A binder for this site on RNA 2',3'-cyclic phosphodiesterase faces a mixed surface of arginines, histidines and aromatic rings. Polar groups that leave water need new partners, while nonpolar groups need a close fit. All structures and binding outcomes described here come from computation, not measurement.

Target sequence: MRLFVALDLDEAARNCAMAAMTMLAERGVGGRLEAREKLHVTLAFLGSVSDDRLADVTKSLHEAAAKCRPFSLDLDSFGAFPNERRPRVLWIGPSQPSAGFDECAVQVQNAYSALGWLLDRKAHPHVTICRLKGSAAVVLPPLAHTAKVEMTGLTLYRSVPAGQTTRYIALQRAPFS

Starting binder, a 63-residue minibinder: MGFGFSPDFLKELRELAKNYSEDEIDEFAVAGLDILYKYTKDDEEIEHFLLNAAKIYKAVVNQ

Structure prediction before any mutation:
């Protein structure tokens, strides 16, 4: 099964992401806008995981969450991966480092490294809002509508095929301490 | 198993990439993505590739 660990959004943060998508559409940015129900902050990509490893993966989720504290994450700027010259993914996220996110990423890295995953703790937190097929440069404006989201736990997701895209199934939620 | 790139692999890529322009490195990333699309429609896997490509590009170009 294909698995990832994420931080969930509240409704205000989803509204912020939807407003950001409207800004992109009004500026003529082509691409596939993300569905409201798929909006999240990816913390760790686990990839293809055999079914007999699910119990260990779930245990590591709870171990990581138990060492994290609730924190706020700002959604206040646009970004692009890999870069703005040849973007493939447009996102919103914090313009400043988030100590809470970085601490949580360390705990997730520690818990899953014992199972053999090498996770990057330096990844900038982001909410993907648009997926591009072309590689034309973009000019990203200041984000007009911002949010602050309270992060209270980790969710283990399974990514399953849904035609030309995917849908996400929540397998386990692990609250922070 | 989900991987980030090892330090030794990144070092080898950095040395190899010294022989290529920024545009050629971008074209390799695009070609890699086109190949990846033949094998997966998993948006999280594609985004994971893009994040690693951005990290490799930054490590290579900043030499």

Each round makes substitutions in the baseline, the best binder so far, and is compared with it. The starting binder has no reliable modelled placement on the target.

## Round 1

What do Val30Ile in helix 2 and Leu51Phe in helix 3 do together?

Result: The pair is predicted to be neutral. Both side chains grow and stay hydrophobic, but the binding position remains uncertain. Neither is kept.

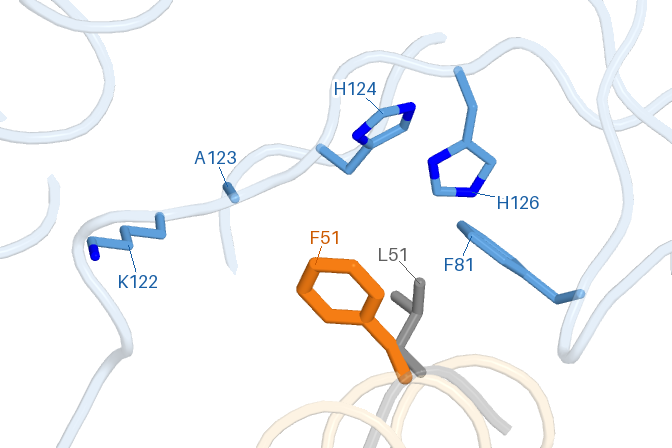
Leu51Phe near the target's Phe81 and His124, with the old side chain gray, the new one orange and target residues blue. Only one of the repeated predictions is pictured each time, with dashes for its possible hydrogen bonds; some don't hold up in repeat predictions, and the text doesn't count them.

## Round 2

How does Asp26Asn, which removes a charge from helix 2, fare?

Result: Predicted affinity hardly moves, and the baseline stands. Neither version docks convincingly, so this says little about the position's needs.

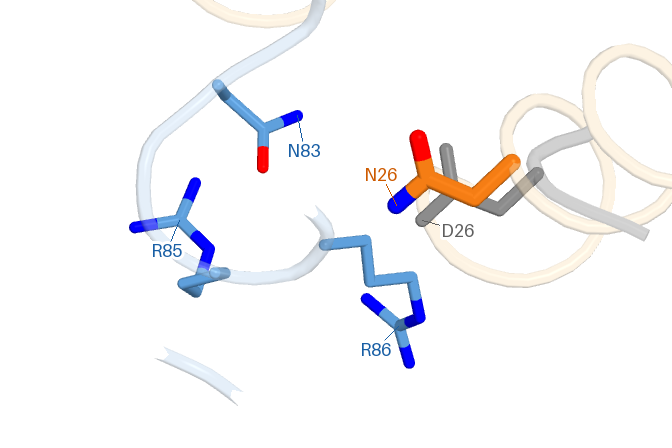
Asp26Asn with the target's Asn83, Arg85 and Arg86.

## Round 3

What follows from Leu51Tyr?

Result: Predicted affinity rises, and this becomes the baseline. A credible pose appears, with Tyr51 against the target's Phe81 and His124, hydrogen bonding to Asp120 and the His124 backbone. The hydroxyl, absent from leucine and phenylalanine, may help settle the binder.

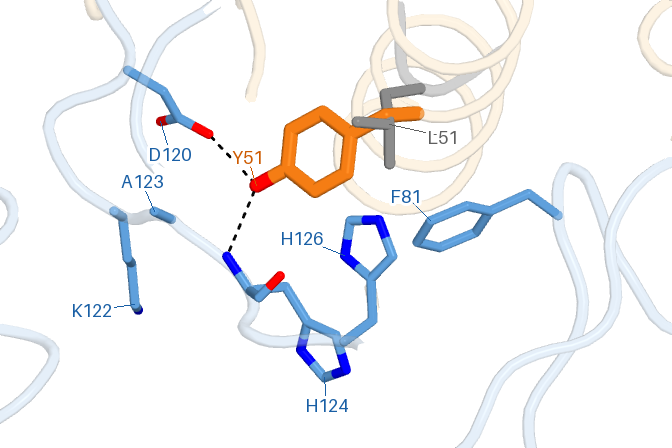
Leu51Tyr with the target's Phe81, Asp120 and His124.

## Round 4

What happens with Gly2Ala near the N-terminus and Glu47Ala in helix 3?

Result: The modelled interaction gets much weaker, with no dependable pose, and both are discarded. Gly2 only grazes the target, whereas Glu47 hydrogen bonds to the target's His126 and Thr128 and forms a salt bridge with Arg131. Losing that carboxylate is the likelier cause, though it is not tested alone.

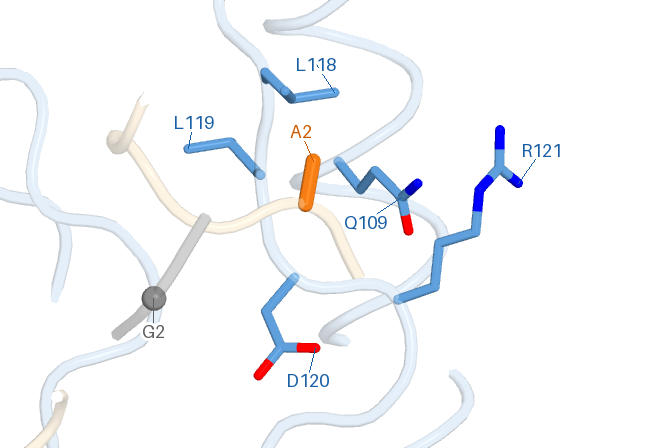
Gly2Ala overlaid on the baseline pose, near the target's Leu118, Leu119 and Asp120.

## Round 5

How does Glu27Trp in helix 2 affect binding?

Result: It is predicted to be neutral and is not kept. Glutamate just brushes the target's Arg86, while tryptophan lies against it. The added contact brings no evident gain.

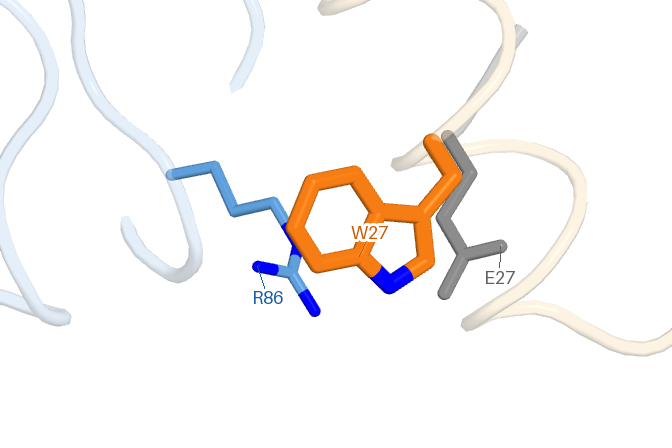
Glu27Trp beside the target's Arg86.

## Round 6

What comes of Gly4Asp in the N-terminal loop with Leu33His in helix 2?

Result: Predicted affinity rises sharply, and both enter the baseline. Gly4 only skims the target's Leu118 to Asp120, whereas Asp4 hydrogen bonds to the backbone of its Ser48. His33, like leucine, rests on the target's Arg88. The binder also shifts, bringing its Asp26 and Val30 against the target's Pro82. The new seating may matter, but the credit cannot be divided between the substitutions.

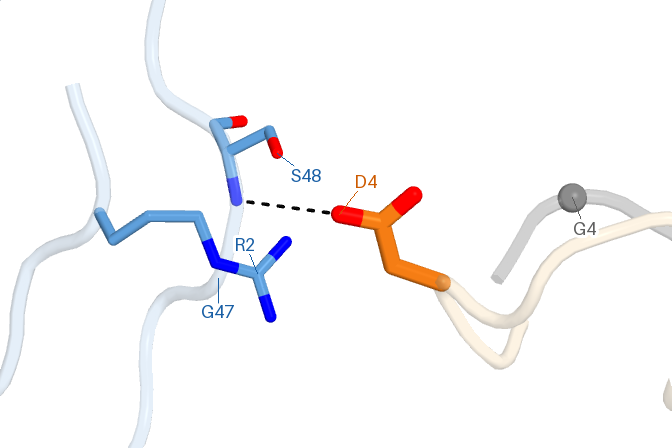
Gly4Asp near the target's Arg2, Gly47 and Ser48, with the old binder overlaid on the new pose.

## Round 7

What does His33Met do?

Result: The variant is predicted to bind far worse and is dropped. Methionine still meets the target's Arg88, but the binder moves, its Asp26 and Val30 leaving the target's Pro82. Histidine may help set the position of helix 2.

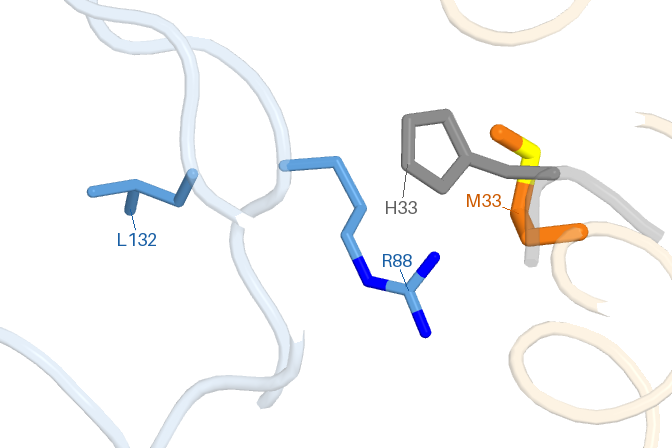
His33Met with the target's Arg88 and Leu132.

## Round 8

How do His33Ile and, in helix 3, His48Asp fare together?

Result: Predicted affinity falls steeply, so both histidines stay. Ile33 adds the target's Pro82 to the Arg88 contact, and Asp48 keeps contact with the target's Phe45 while pairing with Lys122. Yet the pose shifts, again pulling binder Asp26 and Val30 off Pro82. The resemblance to round 7 suggests position 33, though Asp48 may contribute.

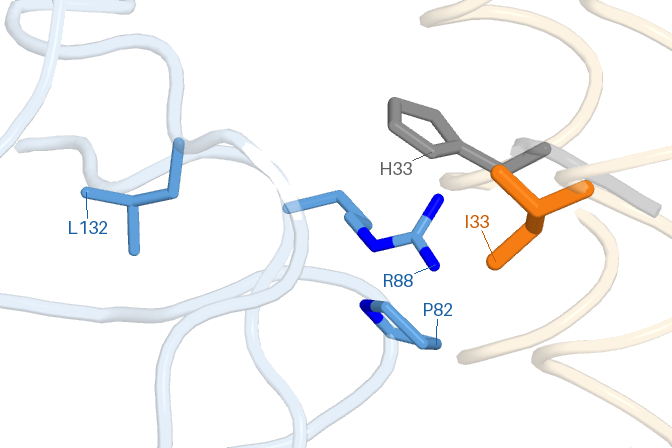
His33Ile with the target's Pro82, Arg88 and Leu132.

## Round 9

What is the effect of Leu50Met in helix 3?

Result: Predicted binding is essentially unchanged, and leucine stays. Leucine touches the target's Arg88 and Val89; methionine keeps Arg88 and trades Val89 for Phe81 and Pro82. Either hydrophobic chain seems to suit this patch.

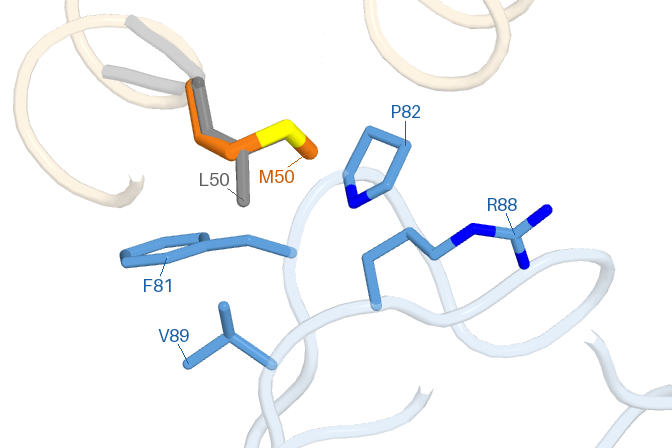
Leu50Met among the target's Phe81, Pro82, Arg88 and Val89.

## Round 10

What does Asn52Ser in helix 3 change?

Result: The modelled interaction holds steady, as does the baseline. Both small polar side chains scarcely reach the target's Asp120, suggesting a peripheral position.

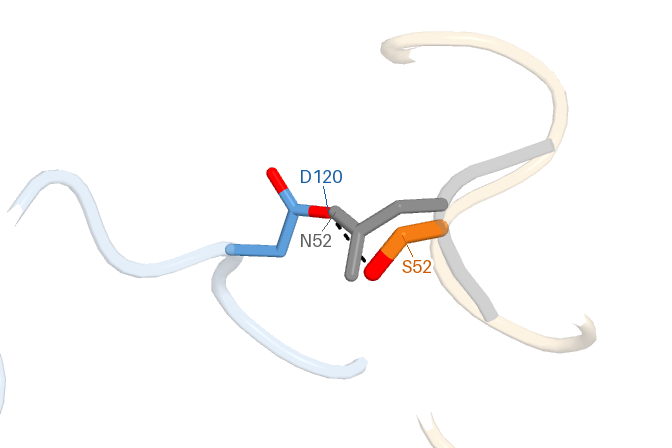
Asn52Ser near the target's Asp120.

## Round 11

How does Glu44Ile, exchanging an acid for a hydrocarbon in helix 3, fare?

Result: It is predicted to be neutral and is not adopted. Glutamate lies against the target's Phe4 and Phe45 and hydrogen bonds to His40, Thr42 and Tyr168. Isoleucine loses those bonds but contacts the rings of Phe4, Phe45 and Tyr168, which may compensate.

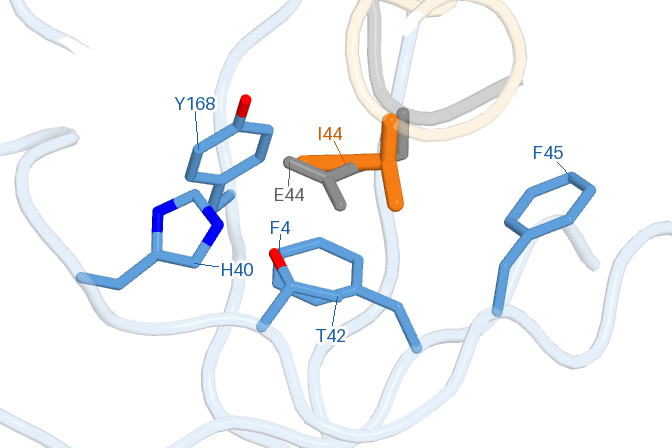
Glu44Ile with the target's Phe4, His40, Thr42, Phe45 and Tyr168.

## Round 12

What happens when Asp26Glu lengthens the acid by a methylene?

Result: The modelled interaction gets much weaker, so aspartate stays. Asp26 sits against the target's Pro82 and hydrogen bonds to Asn83. Glutamate keeps that bond and gains a salt bridge with the target's Arg86, but leaves Pro82, and binder Glu27 loses its bridge to the target's Arg85. Length appears to matter even at equal charge.

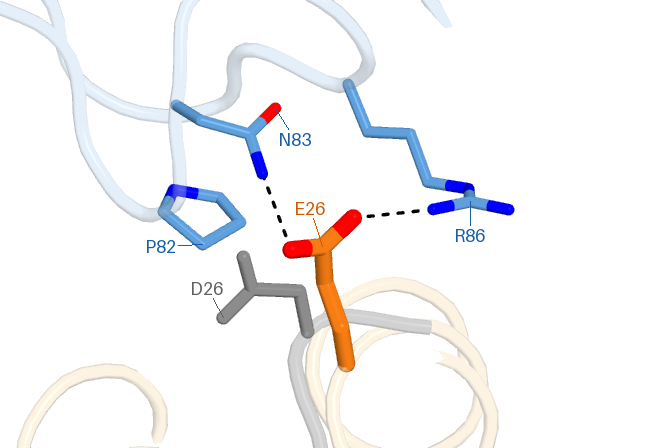
Asp26Glu with the target's Pro82, Asn83 and Arg86.

## Round 13

What does Tyr51Leu, restoring the original residue, do?

Result: The variant is predicted to bind better and becomes the baseline. In the current pose, tyrosine rests on the target's Asp120 and Ala123 without its earlier hydrogen bonds. Leucine meets the target's Phe81, a natural hydrophobic partner, and binder Asp4 gains a salt bridge with the target's Arg2. The shift in round 6 has probably changed what this position needs.

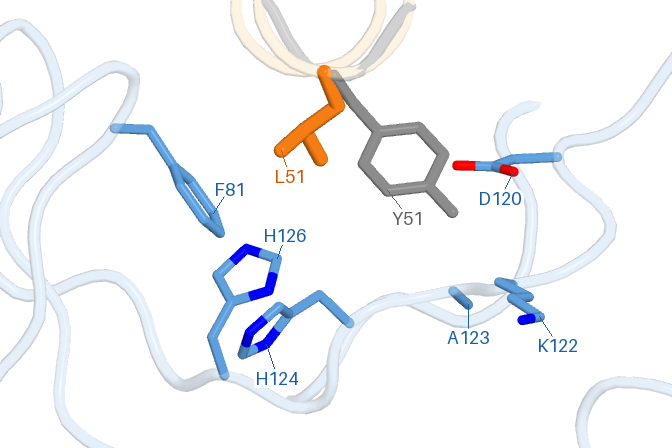
Tyr51Leu with the target's Phe81, Asp120 and Ala123.

## Round 14

What do Asp26Met and Leu50Met do together?

Result: The pair is predicted to be strongly deleterious and is dropped. Met26 keeps the target's Pro82 but loses the Asn83 hydrogen bond, while Met50 swaps the target's Val89 for Pro82. Binder Asp4 also loses its hold on the target's Arg2 and Ser48. Since Leu50Met is tolerated in round 9, suspicion falls on Met26.

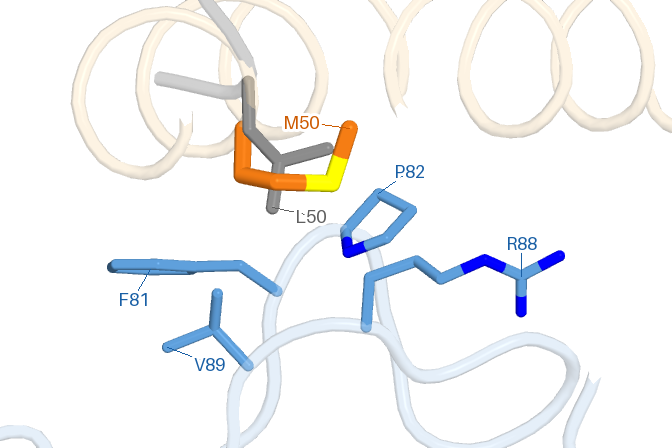
Leu50Met among the target's Phe81, Pro82, Arg88 and Val89.

## Round 15

How does the larger ring of His33Trp fare?

Result: Predicted affinity falls a long way, and histidine stays. Tryptophan keeps the target's Arg88 and reaches Val89, but binder Leu50 loses its own contact with Arg88, and binder Asp4 its bridge to the target's Arg2. Crowding may be responsible; an aromatic ring alone seems insufficient.

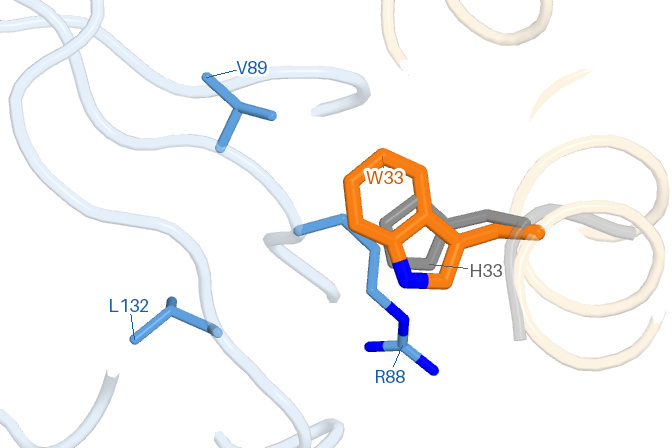
His33Trp with the target's Arg88, Val89 and Leu132.

## Round 16

What follows from Asp34Asn in helix 2 with Glu47Pro?

Result: The variant is predicted to bind far worse, with no trustworthy pose, and is discarded. Asp34 pairs with the target's Arg88, and Glu47 with its Arg131, His126 and Thr128. Both charges vanish, and proline may also distort helix 3. These effects cannot be separated.

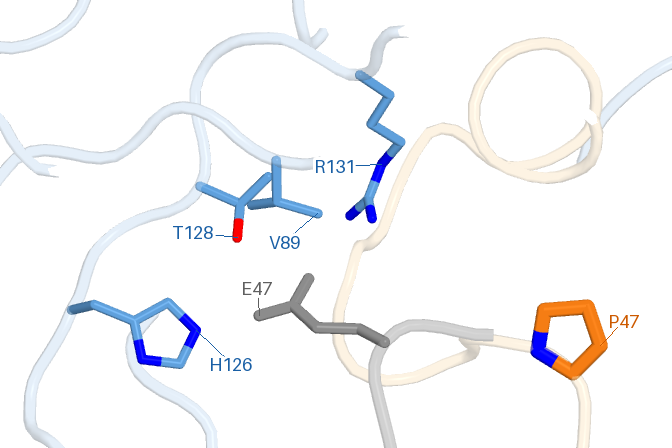
Glu47Pro overlaid on the baseline pose, with the target's His126, Thr128 and Arg131.

## Round 17

What does Glu44Asn do?

Result: Predicted affinity stays about level, and glutamate remains. Asparagine still lies against the target's Phe4 and Phe45, hydrogen bonding to Tyr168 instead of His40 and Thr42. As with isoleucine, the charge appears dispensable while the ring contacts persist.

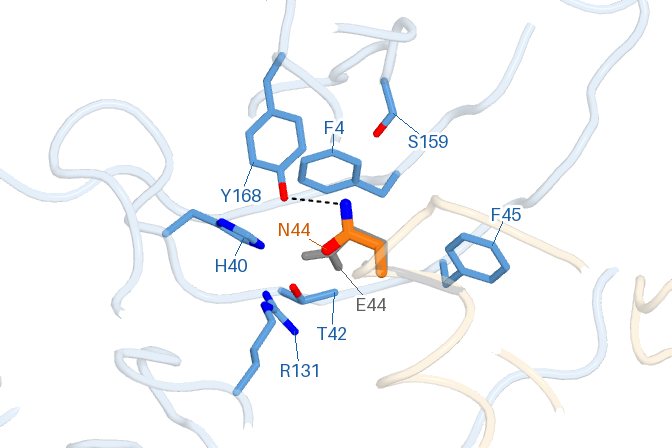
Glu44Asn with the target's Phe4, His40, Thr42, Phe45 and Tyr168.

## Round 18

What does Asp26Met do on its own?

Result: The modelled interaction gets far weaker, and aspartate stays. The binder no longer has a reliable placement, so this substitution could alone account for round 14. Methionine, like glutamate, is longer than aspartate, suggesting that the target's Pro82 and Asn83 suit a short polar group.

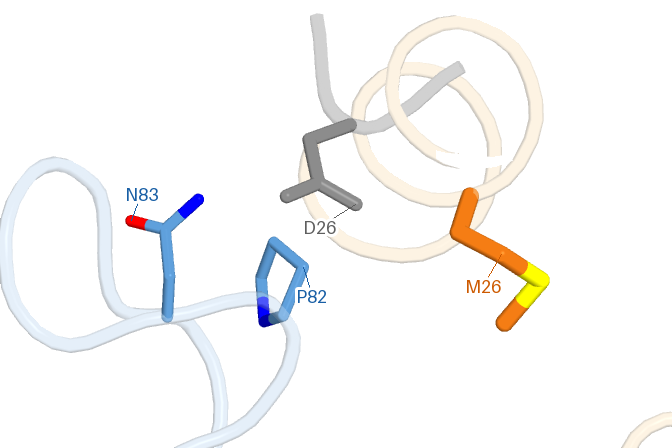
Asp26Met overlaid on the baseline pose, with the target's Pro82 and Asn83.

## Round 19

How do Asp42Glu, in the loop before helix 3, and Leu51Asn fare together?

Result: The pair is predicted to be deleterious and is not kept. Glu42 touches the target's Arg2 and hydrogen bonds to Ser159, but lacks aspartate's salt bridge to Arg2. Asn51 still meets the target's Phe81, now with a polar amide. Either change could explain the loss.

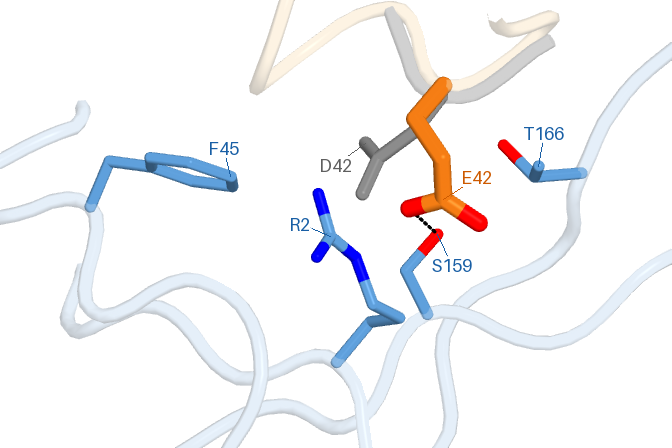
Asp42Glu with the target's Arg2, Phe45 and Ser159.

## The best design

The best binder overall comes from round 13: MGFDFSPDFLKELRELAKNYSEDEIDEFAVAGHDILYKYTKDDEEIEHFLLNAAKIYKAVVNQ

It differs from the start only by Gly4Asp and Leu33His, since position 51 returns to leucine. It is predicted to bind far better than the start, with a confidently modelled interface.

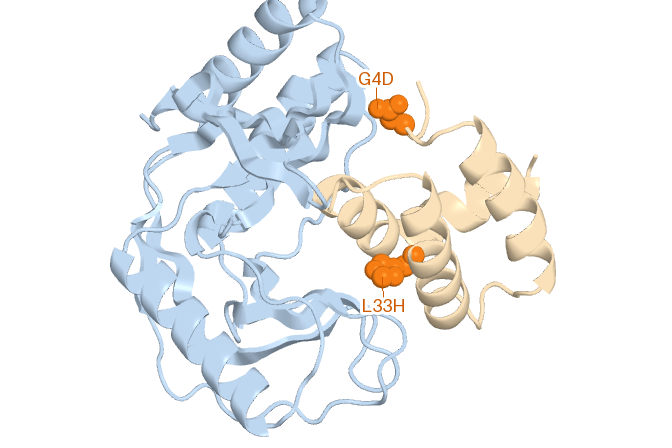
The final complex, with the target pale blue, the binder pale orange and side chains that differ from the start as orange spheres.

## What this target wants

The predictions favor acids facing the target's arginines: binder Asp4, Asp42 and Glu45 at Arg2, Asp34 at Arg88, Asp43 at Arg32 and Arg131, and Glu47 at Arg131, with hydrogen bonds to His126 and Thr128. None is tested alone, but both variants lacking Glu47 lose their pose.

The clearest preferences lie in helix 2: a short aspartate at binder position 26, against the target's Pro82 and Asn83, and histidine at 33, against its Arg88. Binder Val30, Leu50 and Leu51 supply hydrophobic contact around the target's Phe81, Pro82 and Val89, with leucine favored over tyrosine at 51 in the final pose. Position 44 accepts acidic, amide or hydrophobic side chains against the target's Phe4 and Phe45, and positions 27, 50 and 52 tolerate the single substitutions tried.

The predictions argue against lengthening Asp26, replacing His33 with a hydrophobic residue, or stripping away the acids that meet arginines. A new contact is a poor guide by itself, since several variants gain one while losing others and are predicted to bind worse.